The target is a tail fiber assembly protein from Escherichia coli.

Target sequence: MVDSVFSPTENAFYLVALKYDYLTAGTWPSDGINIDAEDALVFMGNAPEGKMRGIGDDGLPCWVDLPSPTHKEQLAAADS

Starting antibody Fv, each chain numbered sequentially: VH: DVQLQESGPSLVKPSQTLSLTCSVTGDSFGSSLWSWIRKFPGNRLEYMGFVTEQGIALYNPSLKSRISITRDTSKNQYYLDLNSVTTEDTATYYCANFPPDYWGQGTLVTVSA VL: DIVLTQSPATLSVTPGNSVSLSCRASQSISKLLHWYQQKSHESPRLLIKYASELFSGIPSRFSGSGSGTDFTLSINSVETEDFGMYFCQQLYNFLLTFGGGTKLEIK

Modelled complex:
């Protein structure tokens, strides 16, 4: 199985097979949450159009909408 | 939509290092890991390995210490180096995300004296 | 290594007929198997995720089934654009492996 933990602080996956490499580098997360292998594979992949990976209420990944452009960014796009 | 494009030499001499670049463009939100895969003559596919967003790589043991996969997040690029190539490394090389649901166009690399 | 064995190696079919392609894993991989199509001079195209989930944009004449060690890709009423290579690929561990492929060709 593709075993991993998800860090809600880093919004990132950490692979159990690479744990010793992460520990050697000092980057294994202290807040890692076990995630089902199928869910991990889904959320490691490309997000659906208009979405990005966010943090669910349970600390696990979910798809959230991309941020709306700011007023300044909207004006810059119109000037082009 | 994510787009991936391989670039690099199409001909490499035996014993040299094969170096390829994958450029990622478009909407890549959510992608965390990036892969290299190759297809030999005769339609055999081999997964070569990946690099994580933290820069840690996992390699196919059959490539032993010959392979290096790295990334440059500032350029949205990742790289394959395969050392000490032989004619058996002649293949079409692909970059892809992980799991591979989007693939680059592929680049044929011939290893020939 | 998890070995994926695809059969048959070549399958000749008249357009309009239906076919089934087999992929067998050397150990149980649950439903963690993808199916790809690759036509000449093209990149692989994902058809089926997780044994049975149709990927976005893939025609409904494609379907997948199986779990554990035995998996099937079915194509109902083969069309001329369906000819090419078909590969299965396991995602049970990080050393991903592919089957040897089935060539679907016109009779």
């Amino acid at each position: 199985m593709v075993d991993s933990v998800f860090s809600p602080t880093e919004n990132a996956f950490y692979l159990v097979a690479l744990k010793y490499d992460y520990l050697t580098a000092g980057t294994w997360p202290s807040d890692g949450i076990n995630i089902d292998a199928e869910d991990a594979l889904v959320f490691m992949g490309n997000a659906p159009e208009g979405k990005m990976r966010g943090i669910g209420d349970d600390g696990l990944p979910c798809w959230v909408d991309l941020p709306s452009p700011t007023h300044k960014e909207q004006l810059a796009a119109a000037d082009s | 939509d994510v787009q991936l494009q391989e670039s690099g030499p199409s001909l490499v001499k035996p014993s040299q290092t094969l170096s390829l670049t994958c450029s990622v463009t478009g909407d890549s939100f959510g992608s965390s890991l990036w892969s290299w895969i190759r297809k030999f003559p005769g339609n055999r596919l081999e997964y070569m390995g990946f690099v994580t967003e933290q820069g840690i790589a996992l390699y196919n043991p059959s490539l032993k210490s010959r392979i290096s996969i790295t990334r440059d997040t500032s350029k949205n690029q990742y790289y394959l180096d395969l050392n000490s190539v032989t004619t058996e490394d002649t293949a079409t090389y692909y970059c892809a995300n992980f799991p591979p649901d989007y693939w680059g166009q592929g680049t044929l690399v011939t290893v020939s004296a | 290594d998890i070995v994926l064995t695809q059969s048959p190696a070549t399958l000749s079919v008249t357009p309009g007929n239906s076919v089934s392609l087999s992929c067998r894993a050397s150990q149980s991989i649950s439903k963690l198997l993808h199916w790809y199509q690759q036509k000449s001079h093209e990149s692989p195209r994902l058809l089926i995720k997780y044994a049975s989930e149709l990927f976005s944009g893939i025609p409904s004449r494609f379907s997948g089934s199986g779990s554990g060690t035995d998996f099937t890709l079915s194509i109902n009423s083969v069309e001329t654009e369906d000819f090419g290579m078909y590969f299965c690929q396991q995602l049970y561990n990080f050393l991903l492996t592919f089957g040897g492929g089935t060539k679907l060709e016109i009779k």

Every structure and binding outcome here comes from computation rather than experiment.

## Mutant 1

Heavy-chain F29Y and L33V both fall in CDR-H1. Phe29 rests against target Met52 and Leu66, while Leu33 grazes target Leu15 and Met44.

With the starting design as the baseline, the pair lowers predicted affinity, so the start remains the incumbent. Tyr29 keeps the same partners and heavy-chain Pro99 picks up target Met44, but Val33 loses steady contact. Valine may be too short there, though the new hydroxyl could also carry a cost.

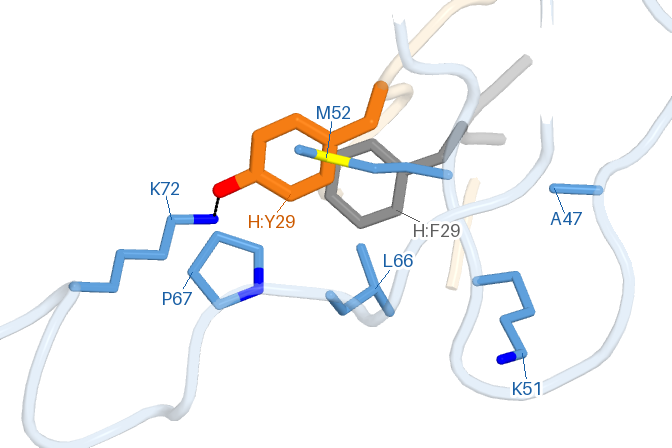
Heavy-chain F29Y near target Met52 and Leu66, with the old side chain gray, the new one orange and target residues blue. Only one of the repeated predictions is pictured each time, with dashes for its possible hydrogen bonds; the description keeps to bonds found in a majority of the models.

## Mutant 2

Heavy-chain T52V and I56L alter CDR-H2. Thr52 brushes target Leu15, Leu18 and Tyr22, and Ile56 lies against target Leu18, Asp21 and Tyr22.

The model says these substitutions strengthen the interface, and both are carried forward. Val52 settles onto target Leu15 and Leu18, Leu56 keeps isoleucine's partners, and heavy-chain Leu58 gains target Ala17. Trading a hydroxyl for a methyl beside two leucines plausibly helps, although either substitution could be responsible.

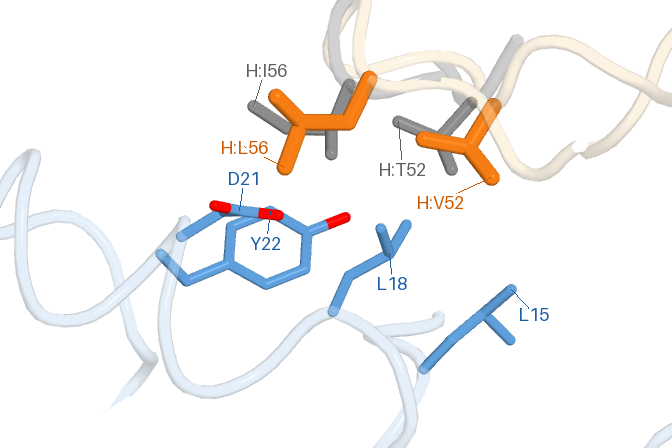
Heavy-chain T52V and I56L with target Leu15, Leu18, Asp21 and Tyr22.

## Mutant 3

Heavy-chain L56M replaces the leucine lying on target Leu18, Asp21 and Tyr22. Light-chain L91M changes a CDR-L3 residue that just reaches target Val2 and Leu41.

As modelled, the binder is about as sticky as before, and the incumbent stays. Met56 holds the same partners, and Met91 leans on target Leu41. Methionine seems a workable stand-in, being hydrophobic and close to leucine in volume.

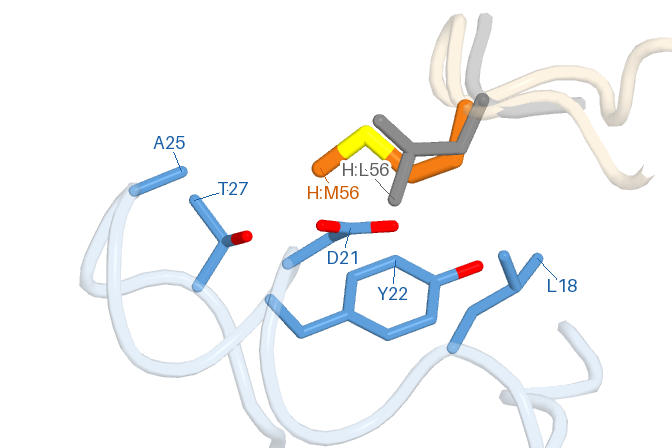
Heavy-chain L56M beside target Leu18, Asp21 and Tyr22.

## Mutant 4

Heavy-chain L56S changes that same leucine, now with light-chain Y92R. Tyr92 sits against target Met1, and its backbone hydrogen-bonds to the backbone of target Met1 and Val2.

Adding this pair should make binding far weaker, and it is discarded. No reliable pose emerges, so there are no new contacts to read. Both substitutions exchange packing surface for polar or charged groups, which may explain the loss.

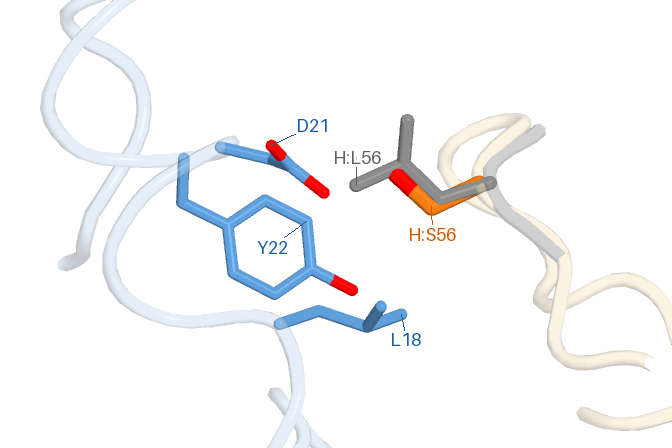
Heavy-chain L56S with target Leu18, Asp21 and Tyr22.

## Mutant 5

Heavy-chain L33F and P99L come with light-chain N93D. In the incumbent, Leu33 contacts target Met44, Pro99 in CDR-H3 skims target Leu41 and Gly45, and Asn93 grazes target Val2.

Against the incumbent, the trio raises predicted affinity and is kept. Phe33 spans target Leu15 and Met44, whereas Leu99 has no steady partner and Asp93 remains marginal. Heavy-chain Ser32 and Asn97 gain hydrogen bonds to target Asn46, and heavy-chain Glu53 to the target Phe13 backbone, although Ser32 loses its backbone bond to Met44. The larger ring may fill a hydrophobic gap, but removing proline could also let CDR-H3 resettle.

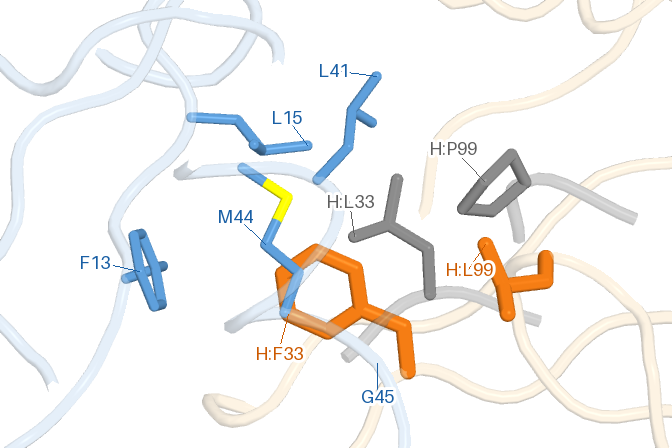
Heavy-chain L33F and P99L among target Leu15, Leu41, Met44 and Gly45.

## Mutant 6

Heavy-chain V52L and Q54S return to CDR-H2. Val52 sits on target Leu15 and Leu18. Gln54 lies against target Tyr14 and Tyr22, hydrogen-bonding to the latter and to the target Phe13 backbone.

The model says the interface weakens greatly, leaving the incumbent in place. The mutant cannot be placed on the target with confidence. Leucine may crowd a site that fits valine, and serine is probably too short for glutamine's hydrogen bonds.

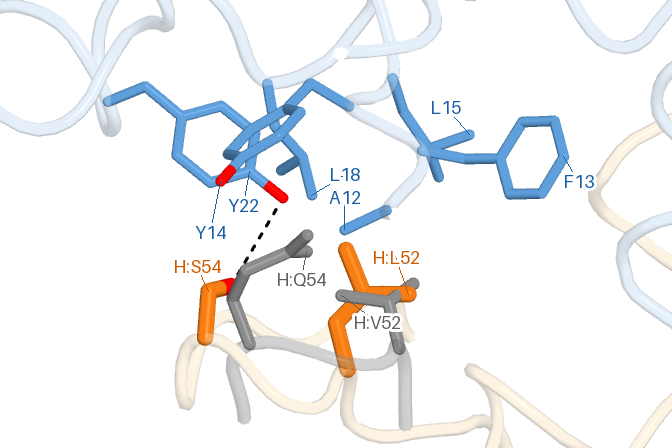
Heavy-chain V52L and Q54S with target Phe13, Tyr14, Leu15, Leu18 and Tyr22.

## Mutant 7

Heavy-chain F29V and D101E affect CDR-H1 and CDR-H3. Neither Phe29 nor Asp101 touches the target steadily in the incumbent.

In the prediction, they render the binder stickier, and both are carried forward. Val29 has no steady contact, Glu101 just reaches target Asn46, and light-chain Ser30 gains a hydrogen bond to target Glu38. Contacts at the substituted positions do little to explain the gain.

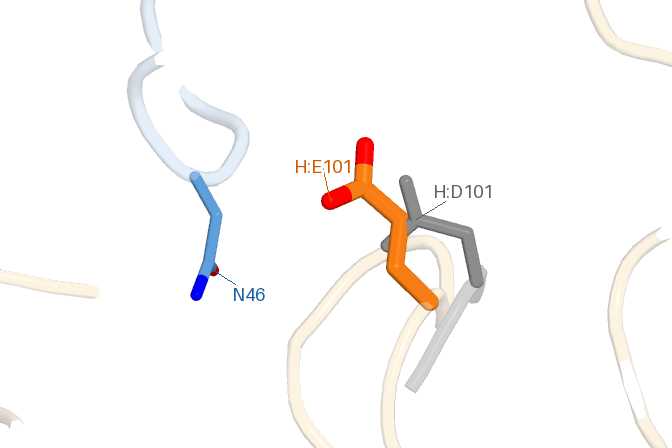
Heavy-chain D101E near target Asn46.

## Mutant 8

Heavy-chain E53A is paired with light-chain D93I. Glu53 forms a salt bridge with target Arg53, hydrogen-bonds to the target Phe13 backbone and rests on target Ala12. Asp93 only brushes target Val2.

These substitutions should make binding much weaker, and neither is kept. Ala53 loses all of glutamate's contacts, while Ile93 merely grazes target Met1 and Val2. The missing carboxylate is the likeliest cause, though it is not tested alone.

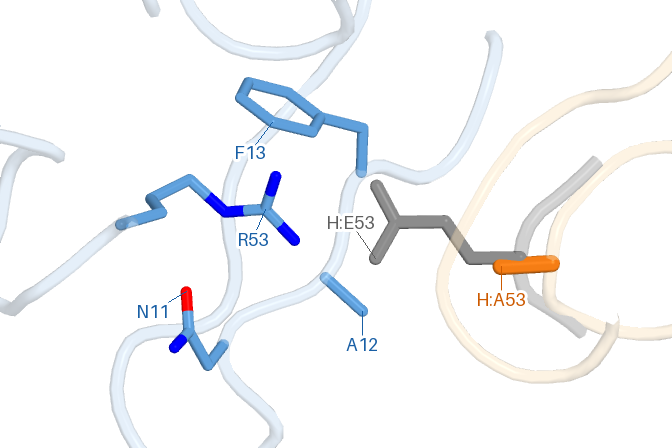
Heavy-chain E53A with target Ala12, Phe13 and Arg53.

## Mutant 9

Heavy-chain L56A joins light-chain L91V and Y92V. Leu56 covers target Leu18, Asp21 and Tyr22, Leu91 meets target Leu41, and Tyr92 lies on target Met1 while pairing backbones with target Val2.

Relative to the incumbent, predicted affinity falls sharply, and the set is dropped. Ala56 reaches only Leu18, and Val91 retains Leu41. Val92 still pairs with the target backbone but loses the packing against Met1. Backbone bonds apparently cannot make up for the lost side-chain surface.

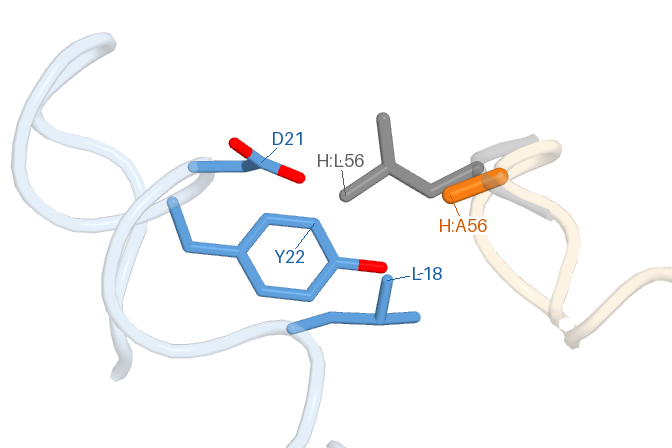
Heavy-chain L56A beside target Leu18, Asp21 and Tyr22.

## Mutant 10

Heavy-chain V52T restores the original threonine, alongside heavy-chain A57T. Val52 contacts target Leu15 and Leu18, and Ala57 skims the latter.

The model says the pair weakens the interface, so the incumbent stands. Thr52 makes only glancing contacts, Thr57 stays peripheral, and heavy-chain Leu58 loses target Ala17. This mirrors mutant 2 and suggests that the target's leucines prefer a nonpolar neighbor, although Thr57 may contribute.

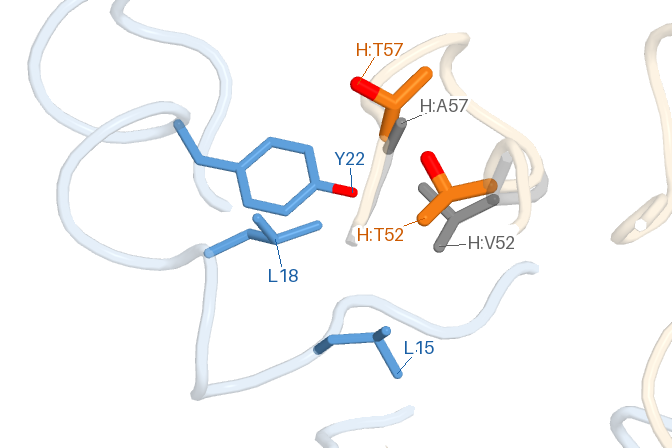
Heavy-chain V52T and A57T with target Leu15, Leu18 and Tyr22.

## Mutant 11

Heavy-chain L56P comes with light-chain D93S. Leu56 lies across target Leu18, Asp21 and Tyr22, while Asp93 grazes target Val2.

The modelled binder becomes far less sticky, and the pair is set aside. Ser93 remains marginal, and Pro56 misses target Tyr22. Nearby, heavy-chain Gln54 loses its side-chain hold on that tyrosine and its bond to target Phe13, gaining only a backbone bond to Tyr22. Proline probably distorts the loop, spreading the damage beyond its own position.

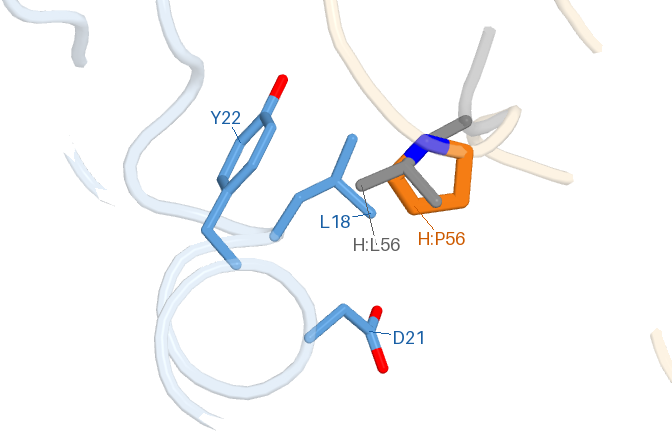
Heavy-chain L56P near target Leu18, Asp21 and Tyr22.

## Mutant 12

Heavy-chain V52T and L56I reverse the substitutions of mutant 2. Between them, Val52 and Leu56 cover target Leu15, Leu18, Asp21 and Tyr22.

The reversal is expected to weaken binding and is not adopted. Thr52 keeps Leu15 but loses Leu18, Ile56 loses Asp21, and heavy-chain Leu58 again leaves target Ala17. The valine and leucine together seem to cover this patch better, though their shares remain unresolved.

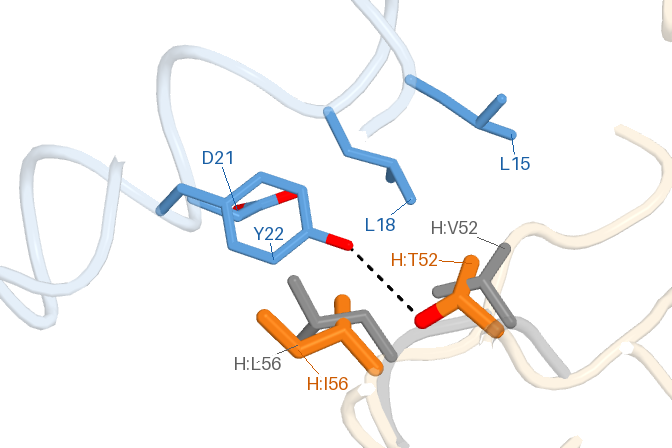
Heavy-chain V52T and L56I with target Leu15, Leu18, Asp21 and Tyr22.

## Mutant 13

Heavy-chain A57Y and L99M change an alanine that skims target Leu18 and a leucine that now rests on target Leu41.

With the incumbent as the baseline, they lower computed affinity substantially and are discarded. Tyr57 and Met99 keep the old contacts, so the local picture does not explain the drop. Elsewhere, amid some gains, heavy-chain Phe98 loses target Met44 and light-chain Ser30 and Leu32 lose target Glu38 and Met1, respectively, perhaps reflecting a shifted fit.

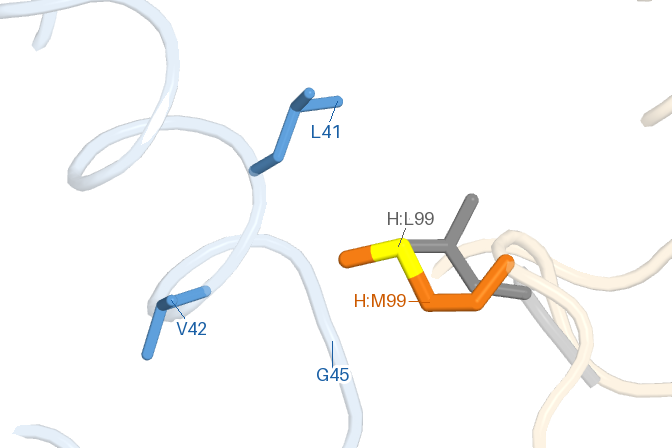
Heavy-chain L99M beside target Leu41, Val42 and Gly45.

## Mutant 14

Heavy-chain L58I accompanies light-chain S30N. Leu58 touches target Ala17 and Leu18, and Ser30 hydrogen-bonds to target Glu38.

The model says interface strength is about unchanged, and the incumbent stays. Ile58 keeps only Leu18, while Asn30 brushes target Met1 and Glu38 without the hydrogen bond. Neither that bond nor the Ala17 contact seems essential, which cautions against using them to explain earlier outcomes.

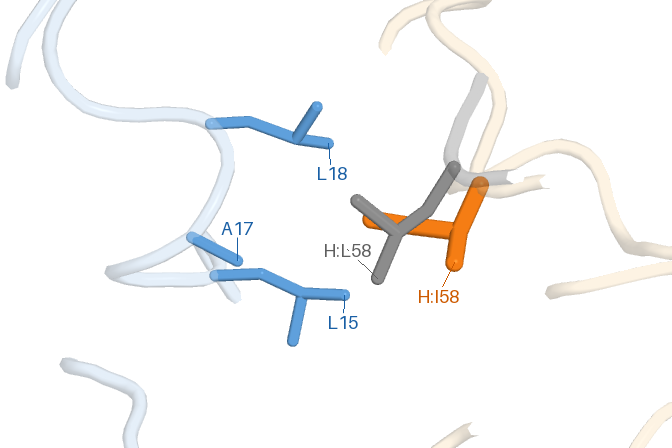
Heavy-chain L58I with target Leu15, Ala17 and Leu18.

## Mutant 15

Heavy-chain F33W and L99R come with light-chain Y50H. Phe33 spans target Leu15 and Met44, Leu99 meets target Leu41, and Tyr50 in CDR-L2 rests on target Val42.

In the prediction, the trio leaves the binder much less sticky, and it is dropped. Trp33 keeps its partners, and Arg99 lies on Leu41 and hydrogen-bonds to its backbone. However, His50 loses steady contact and heavy-chain Val52 leaves target Leu15. Crowding by tryptophan, charge beside a hydrophobic surface and the lost tyrosine contact could each contribute.

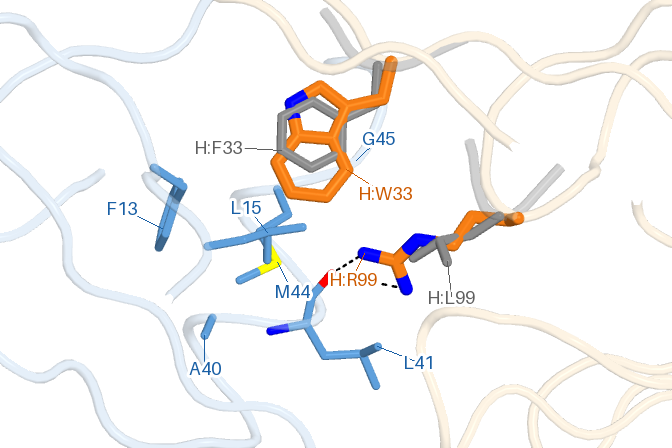
Heavy-chain F33W and L99R among target Leu15, Leu41 and Met44.

## Mutant 16

Heavy-chain S32R is combined with light-chain Y50F. Ser32 lightly touches target Met44 and Asn46, and Tyr50 contacts target Val42.

Adding these should make little difference to binding, so the incumbent is retained. Phe50 spreads over target Glu38, Leu41 and Val42, while Arg32 comes near the like-charged target Arg53. Better packing may offset repulsion, or both effects may be small.

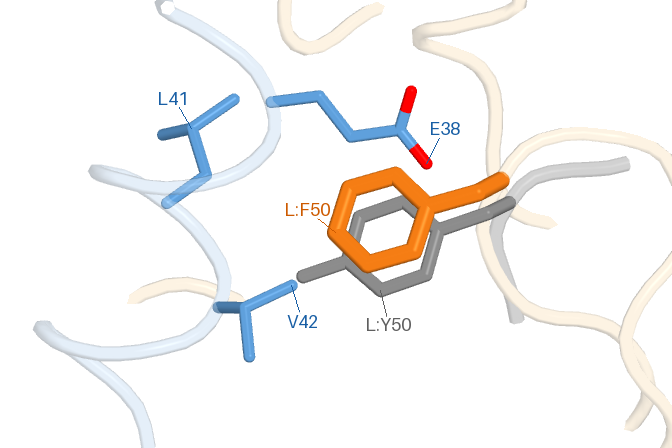
Light-chain Y50F with target Glu38, Leu41 and Val42.

## The final design and what the target wants

Mutant 7 is the best design overall, with predicted binding far better than the start and a confidently modelled interface. It carries heavy-chain F29V, L33F, T52V, I56L, P99L and D101E, plus light-chain N93D.

Final sequence: VH: DVQLQESGPSLVKPSQTLSLTCSVTGDSVGSSFWSWIRKFPGNRLEYMGFVVEQGLALYNPSLKSRISITRDTSKNQYYLDLNSVTTEDTATYYCANFLPEYWGQGTLVTVSA VL: DIVLTQSPATLSVTPGNSVSLSCRASQSISKLLHWYQQKSHESPRLLIKYASELFSGIPSRFSGSGSGTDFTLSINSVETEDFGMYFCQQLYDFLLTFGGGTKLEIK

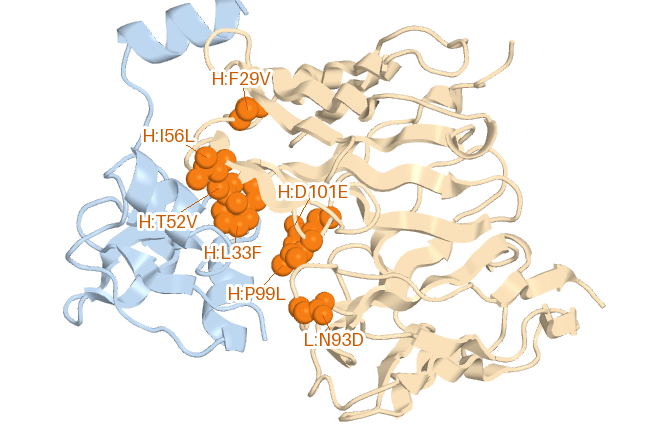
The whole final complex, with the target pale blue, the binder pale orange and side chains that differ from the start as orange spheres.

Because substitutions always come in groups, preferences at single positions are inferences. The predictions favor an interface built around heavy-chain CDR-H2: a compact nonpolar valine at 52 against target Leu15 and Leu18, and leucine or methionine at 56 across target Leu18, Asp21 and Tyr22. Between them, heavy-chain Glu53 supplies a negative charge for target Arg53, and heavy-chain Gln54 a long polar side chain for target Tyr22 and the Phe13 backbone.

They also favor heavy-chain Phe33 bridging target Leu15 and Met44, and hydrophobic residues at heavy-chain 98 and 99 and light-chain 91 against target Met44 and Leu41. Tyrosine or phenylalanine at light-chain 50 suits target Val42, and light-chain Tyr92 holds the target's N-terminus. Heavy-chain 58 and light-chain 30 appear to tolerate conservative changes.

The predictions disfavor designs that shorten heavy-chain 53, 54 or 56, put proline at 56, make 52 polar or larger, or remove the ring at light-chain 92. More tentatively, they argue against extra bulk at heavy-chain 57, tryptophan at heavy-chain 33, and methionine or arginine at heavy-chain 99.